Student: The target is ribonuclease H from Coemansia guatemalensis: MTIIYVDGSCVNVGTPNAVTAVGVYFGEGDRRNYSGKITGSIRDSNLAELEAVRRALIQLELDKPCDPNHLVIIRTDSQYAIDVVDKFSKAGARCPTSCCGVEYEIANDIVMRVRNLRCQVTLEKVRTNGGNTDHSMAHNLAIAAARA

The starting minibinder is: VSESLREEFERYVRSQLENALRPGGEAAERAMAERFTKAELERALRRFAGEPELREFIERVLRHFQ

Folding the sequences together gives this model.
């Protein structure tokens, strides 16, 4: 079983200086850990959270398990990201409604990557009111990238 | 069945690279280097080597991994 904590953050929201970033945390010293700004036009914290899920799948490919019964759990504090991935997973590779553009691009990439993985992938909601230390590490990675 | 899904993913990768090729330039190259792993891009290079414009674009994307 592999547990991945993700966070998408936006600093200076609603200004010309808004920056979005992603943190991905596999564990202390894991080479798949990620801290990076989101390039392009994403200035929305919801889309940043969705992008964080996509980045986790990309980082997983660096050293993924070869066992098809292996469970991968991606933990996020974003119910939006969970709902979008569920919605697009049920619709397959098609846009399920009139939603086109950036959300569709990110969500479709997530679905395609999950389908191509030879292990089981599940998204779970992290509870933030208890101070989850590993999710805080993902948050710190995102904030560090946004402020770099 | 899993081979069919792999081929579907490779076609997906190709379509994304082709869309990025049209504007082209360093920003498009960086975007593809951020979206795909080196291994995925190397596989795309081998699979689509018969398409010169796409091959050259993938080679430029791969230079961002150095």
């Amino acid at each position: 079983m592999t547990i991945i904590y993700v966070d998408g953050s936006c600093v200076n929201v609603g200004t010309p200086n808004a920056v979005t970033a992603v943190g991905v945390y596999f564990g202390e010293g894991d080479r798949r850990n990620y801290s990076g700004k989101i390039t392009g036009s994403i200035r929305d914290s919801n889309l940043a959270e969705l992008e964080a899920v996509r980045r986790a799948l990309i980082q997983l490919e660096l050293d993924k398990p070869c066992d098809p019964n292996h469970l991968v759990i991606i933990r996020t504090d974003s119910q939006y990201a969970i709902d979008v991935v569920d919605k697009f997973s049920k619709a397959g590779a098609r846009c399920p409604t009139s939603c086109c553009g950036v959300e569709y691009e990110i969500a479709n990439d997530i679905v395609m990557r999950v389908r191509n993985l030879r292990c089981q992938v599940t998204l779970e909601k992290v509870r933030t009111n208890g101070g989850n230390t590993d999710h805080s590490m993902a948050h710190n990675l995102a904030i560090a990238a946004a402020r770099a | 069945v899993s081979e069919s899904l792999r081929e579907e993913f490779e076609r997906y990768v190709r379509s994304q690279l082709e869309n990025a090729l049209r504007p082209g330039g360093e920003a498009a190259e960086r975007a593809m280097a951020e979206r795909f792993t080196k291994a995925e891009l190397e596989r795309a290079l081998r699979r689509f080597a018969g398409e010169p414009e796409l091959r050259e674009f993938i080679e430029r994307v791969l230079r961002h991994f150095q």

Tutor: Every structure and outcome we discuss is computed, so all claims about binding are predictions rather than measurements.

Student: The first step is E34R+R35T, in binder helix 2. E34 hydrogen-bonds to the target's T39 and has a backbone hydrogen bond with R55. R35 lies near the target's R54 and has a backbone hydrogen bond with R113. What happens?

Tutor: It ranks worse than the starting design, which remains our baseline. No reliable bound pose emerges. Separating two positive charges may not make up for disturbing those hydrogen bonds.

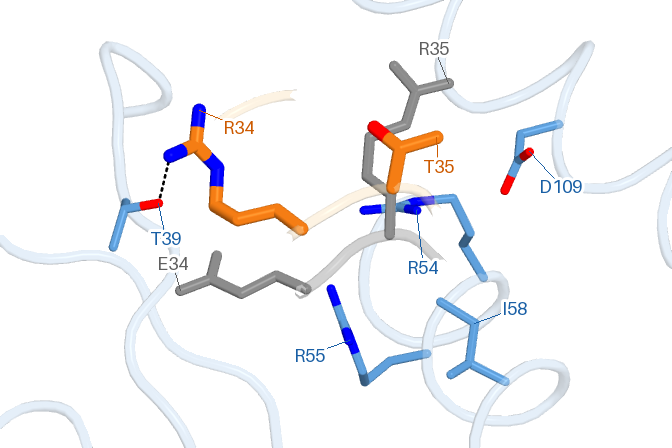
E34R+R35T near target T39, R54 and R55, with old side chains gray, new ones orange and target residues blue. Only one of the repeated predictions is pictured each time, with dashes for its possible hydrogen bonds; the description keeps to bonds found in a majority of the models.

Student: What about F9I+Y12F in helix 1? F9 rests against the target's M112, R113 and N116, while Y12 touches M112 and hydrogen-bonds to D109.

Tutor: That also ranks worse, and the binder's placement is uncertain. Isoleucine lacks F9's ring and phenylalanine lacks Y12's hydroxyl, so either loss could matter.

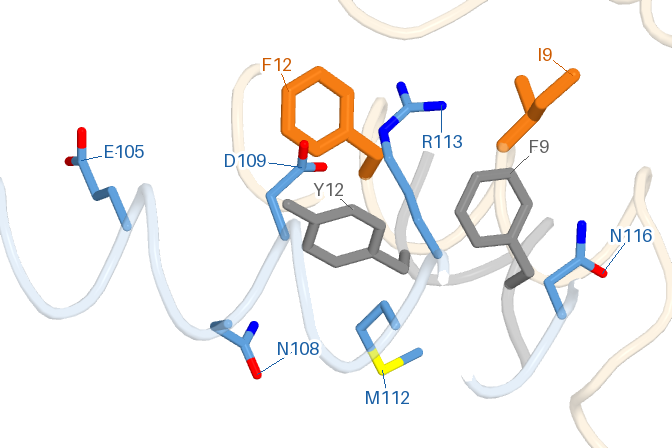
F9I+Y12F overlaid on the baseline pose, near target D109, M112, R113 and N116.

Student: L5H+E34D+R35Y revisits the pair by the target's T39 and R54, and changes L5, which grazes the target's R115 and N116. How does it fare?

Tutor: Worse than the baseline, with no dependable contacts to inspect. The shorter aspartate might not reach the target's T39, but the three effects can't be separated.

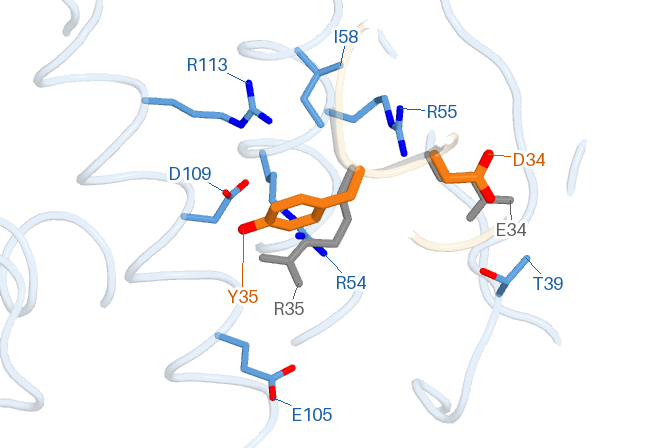
E34D+R35Y overlaid on the baseline pose, near target T39, R54 and R55.

Student: E8V+R35L again replaces the arginine near the target's R54, along with E8, which lies against the target's M112 and forms a salt bridge with R115. And here?

Tutor: The variant ranks worse and can't be placed with confidence. Valine cannot form that salt bridge, which is one plausible cost.

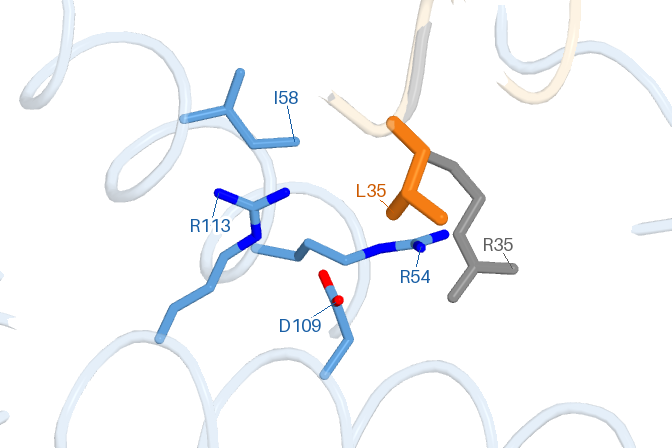
R35L overlaid on the baseline pose, near target R54, D109 and R113.

Student: Then E8K+E40I? E8 pairs with the target's R115, and E40, in helix 3, pairs with the target's R113 while sitting near its negative E61.

Tutor: This pair ranks worse, with no trustworthy pose. Both acids are gone and lysine may repel the target's R115, probably outweighing any relief near E61.

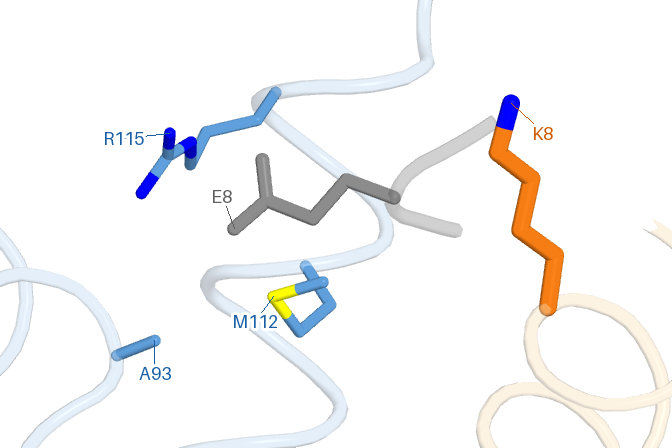
E8K overlaid on the baseline pose, near target M112 and R115.

Student: How about R6Y+E8V? R6 only brushes the target's N116 and R118, whereas E8 has that bridge to R115.

Tutor: It ranks worse, and the arrangement of the complex is unclear. E8V appears in another setback, which suggests the bridge matters, though the tyrosine could also contribute.

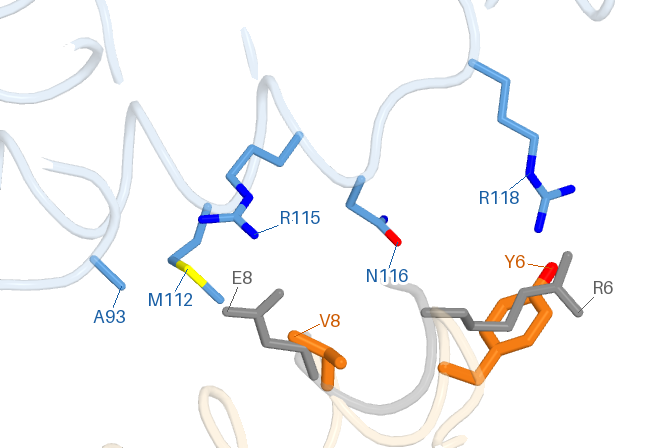
R6Y+E8V overlaid on the baseline pose, near target M112, R115, N116 and R118.

Student: Next is Y12H+E34H+T37F. Y12 and E34 hydrogen-bond to the target's D109 and T39 respectively, and T37, in a loop, skims its I58 and E61.

Tutor: The result is a worse ranking and no credible pose. Histidine can form hydrogen bonds, but perhaps not with the geometry needed here, and phenylalanine may crowd the loop.

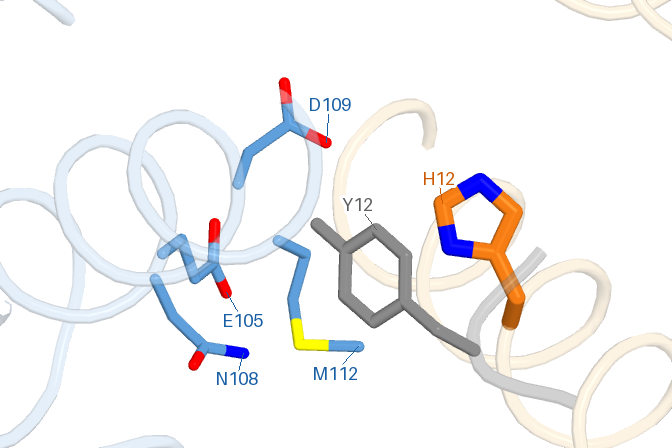
Y12H overlaid on the baseline pose, near target D109 and M112.

Student: What does E8Q+Y12S do? Both old residues touch the target's M112, with E8 also engaging R115 and Y12 engaging D109.

Tutor: It ranks worse, leaving the new contacts unresolved. Glutamine keeps roughly the shape without the charge, and serine keeps a hydroxyl without the ring or reach. Such partial likenesses may be insufficient.

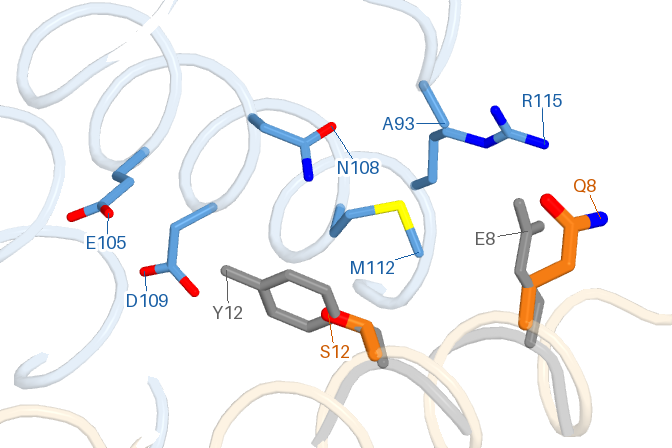
E8Q+Y12S overlaid on the baseline pose, near target D109, M112 and R115.

Student: And R6Q+F36M+E40A? R6 lightly contacts the target's N116 and R118, loop residue F36 grazes its D109 and R113, and E40 forms a salt bridge with that R113.

Tutor: Again the ranking is worse, so the starting design is still the baseline. Without a reliable pose, losing E40's salt bridge is only a likely suspect.

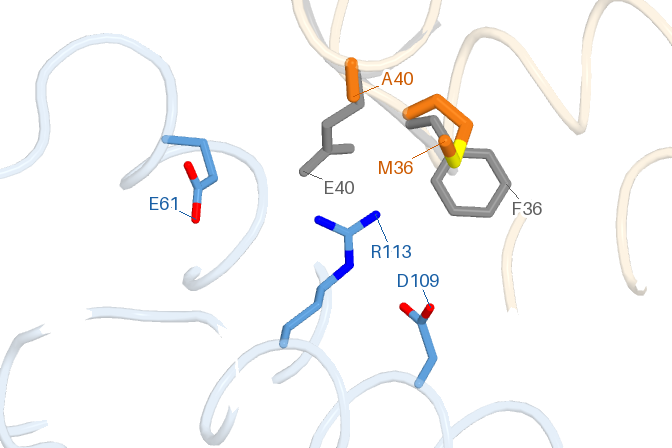
F36M+E40A overlaid on the baseline pose, near target E61, D109 and R113.

Student: Next is Q16R+R35W+E56R. Q16 in helix 1 and E56 in helix 4 have no lasting target contacts. R35 sits by the target's R54 and has its backbone hydrogen bond with R113.

Tutor: This ranks far better, and all three mutations enter the baseline. W35 nestles against the target's R54, E105, I106 and D109, with a hydrogen bond to D109 and a backbone hydrogen bond with R54. The binder's R16 forms a salt bridge with the target's E105, while its R56 finds no steady partner.

Tryptophan plausibly replaces charge repulsion with a broad packing surface, and its ring NH suits an acidic neighbor. Still, the mutations arrive together, so none can take sole credit.

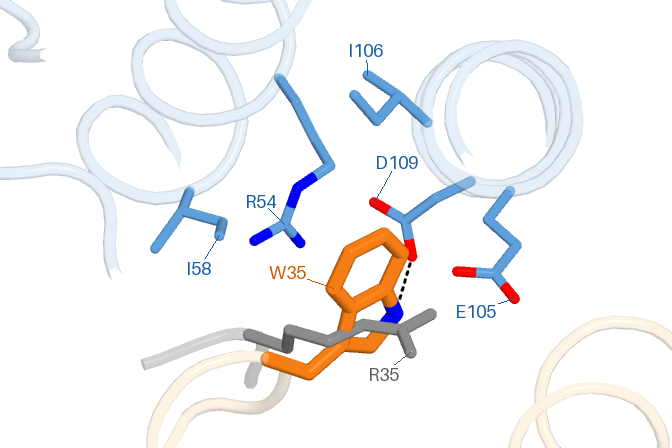
R35W near target R54, E105, I106 and D109.

Student: What about L5T+W35E? L5 grazes the target's R115 and N116, and W35 covers its R54, E105, I106 and D109.

Tutor: Against the new baseline it ranks far worse, with no convincing pose. Glutamate removes the ring and would bring negative charge toward the target's E105 and D109, a likely penalty whatever L5T adds.

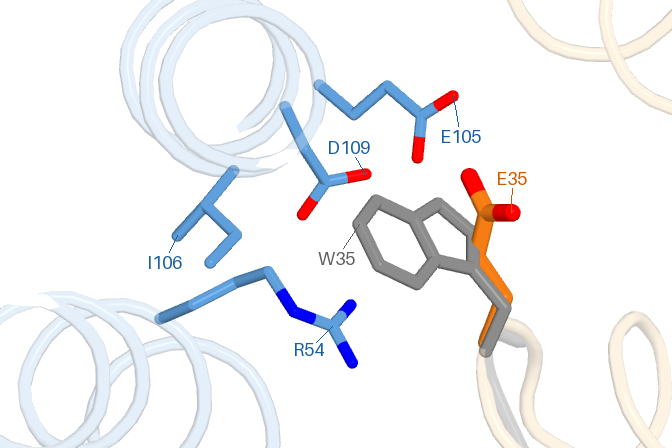
W35E overlaid on the baseline pose, near target R54, E105, I106 and D109.

Student: Then E34N+T37S? E34 touches and hydrogen-bonds to the target's T39 and has a backbone hydrogen bond with R55. T37 just brushes the target's I58.

Tutor: That ranks better, and both mutations are carried forward. N34 keeps the same contacts, and S37 still brushes the target's I58, so the contacts don't explain the gain. They do suggest that binder position 34 can do its job without a charge.

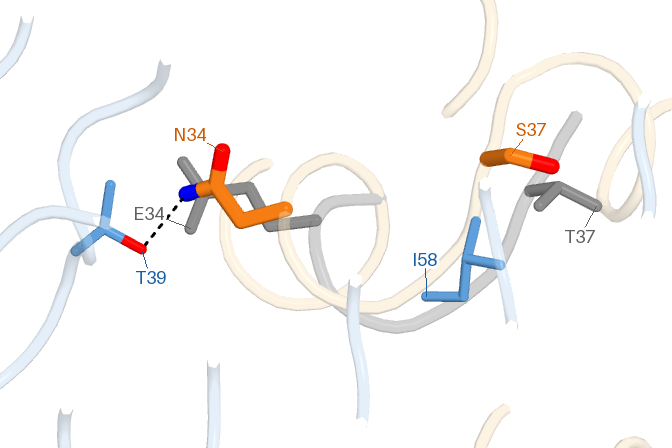
E34N+T37S near target T39 and I58.

Student: How does R16A+W35M fare? R16 pairs with the target's E105, and W35 occupies the target patch between R54 and D109.

Tutor: Far worse than the baseline, and its placement is unreliable. Alanine cannot form the salt bridge, and methionine offers neither tryptophan's flat surface nor its ring NH. Either change could be responsible.

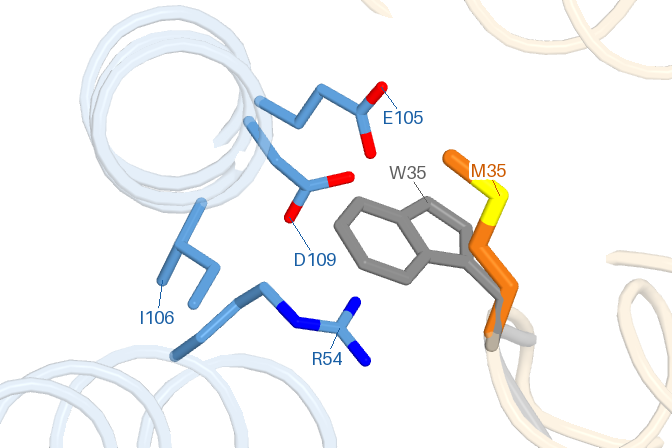
W35M overlaid on the baseline pose, near target R54, E105, I106 and D109.

Student: And E8Y+W35L? That changes the same tryptophan, plus the glutamate against the target's M112 and R115.

Tutor: It too ranks far worse, without a clear pose. As with methionine, being hydrophobic may not be enough at binder position 35, although losing E8's charge clouds the comparison.

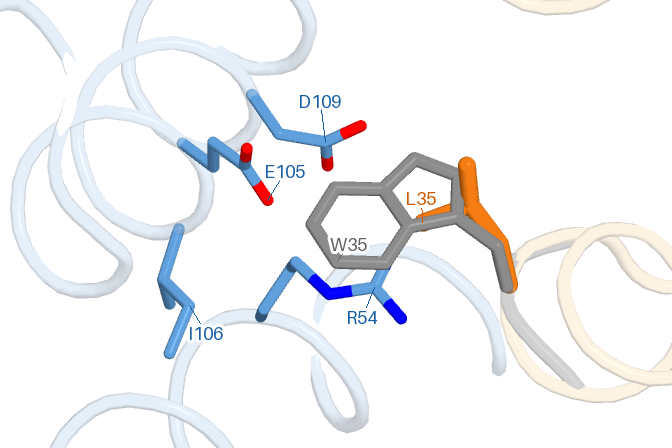
W35L overlaid on the baseline pose, near target R54, E105, I106 and D109.

Student: Next comes E3D+F9W+Y12F. E3, in a loop, has no steady target partner. F9 sits on the target's M112, R113 and N116, and Y12 on its D109 and M112.

Tutor: The ranking is far worse, and no dependable pose appears even with the binder's W35 present. Tryptophan may be too bulky at position 9, and Y12F again removes the hydroxyl suited to the target's D109.

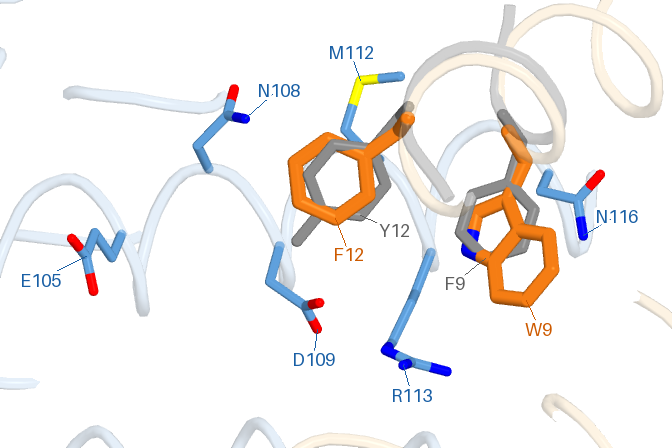
F9W+Y12F overlaid on the baseline pose, near target D109, M112, R113 and N116.

Student: What about S2K+L45R? Neither S2, in the binder's opening loop, nor L45, in helix 3, keeps contact with the target.

Tutor: This variant ranks better and becomes the baseline. Neither new residue makes steady target contact either, so the interface offers no direct explanation. An effect on the binder's overall charge or fold is possible, but speculative.

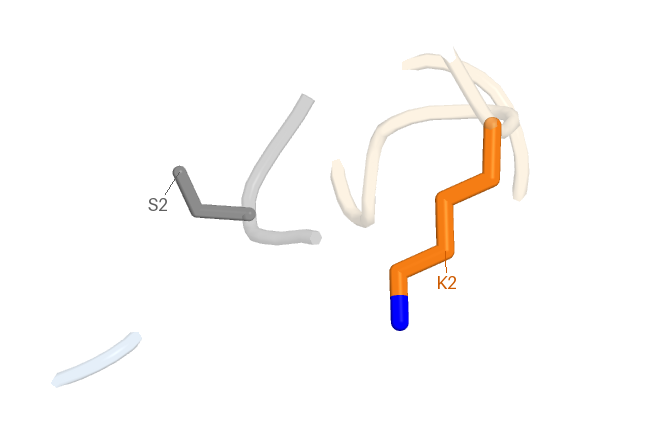
S2K, with the earlier binder overlaid on the new pose and no target residue close enough to draw.

Student: Which design is best overall?

Tutor: The one carrying S2K+Q16R+E34N+R35W+T37S+L45R+E56R. It ranks far better than the start, and its interface is predicted with confidence.

Its sequence is: VKESLREEFERYVRSRLENALRPGGEAAERAMANWFSKAELERARRRFAGEPELRRFIERVLRHFQ

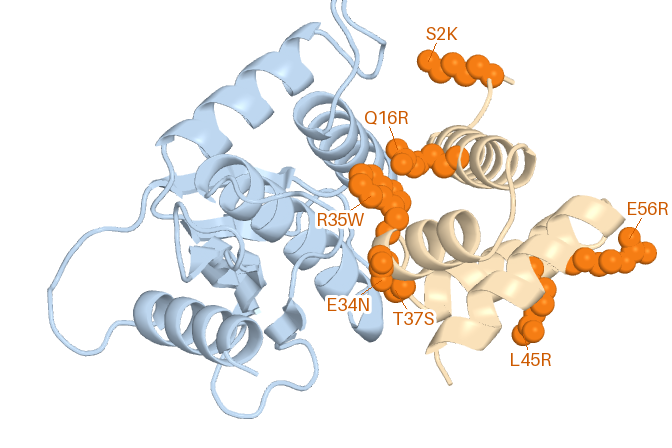
The whole final complex, with the target pale blue, the binder pale orange and side chains that differ from the start as orange spheres.

Student: So what does this target want from a binder?

Tutor: The predictions favor aromatic packing against its helices, flanked by salt bridges. At binder position 35 they favor tryptophan, which spans the target's R54, E105, I106 and D109. In helix 1, they favor phenylalanine at 9 and tyrosine at 12 around the target's M112, with the tyrosine also hydrogen-bonding to D109. The binder's L5 adds packing against the target's R115.

Around that core, the modelled charges complement each other: binder E8 meets target R115, binder E40 meets target R113, and binder R16 meets target E105. Position 34 suits a polar partner for the target's T39, with asparagine favored when accompanied by serine at 37.

The predictions argue against removing those salt bridges, replacing W35 with an acidic or smaller aliphatic residue, resizing F9, or giving up Y12's ring or hydroxyl. Because every step combines mutations, each of these preferences remains an inference about predicted binding.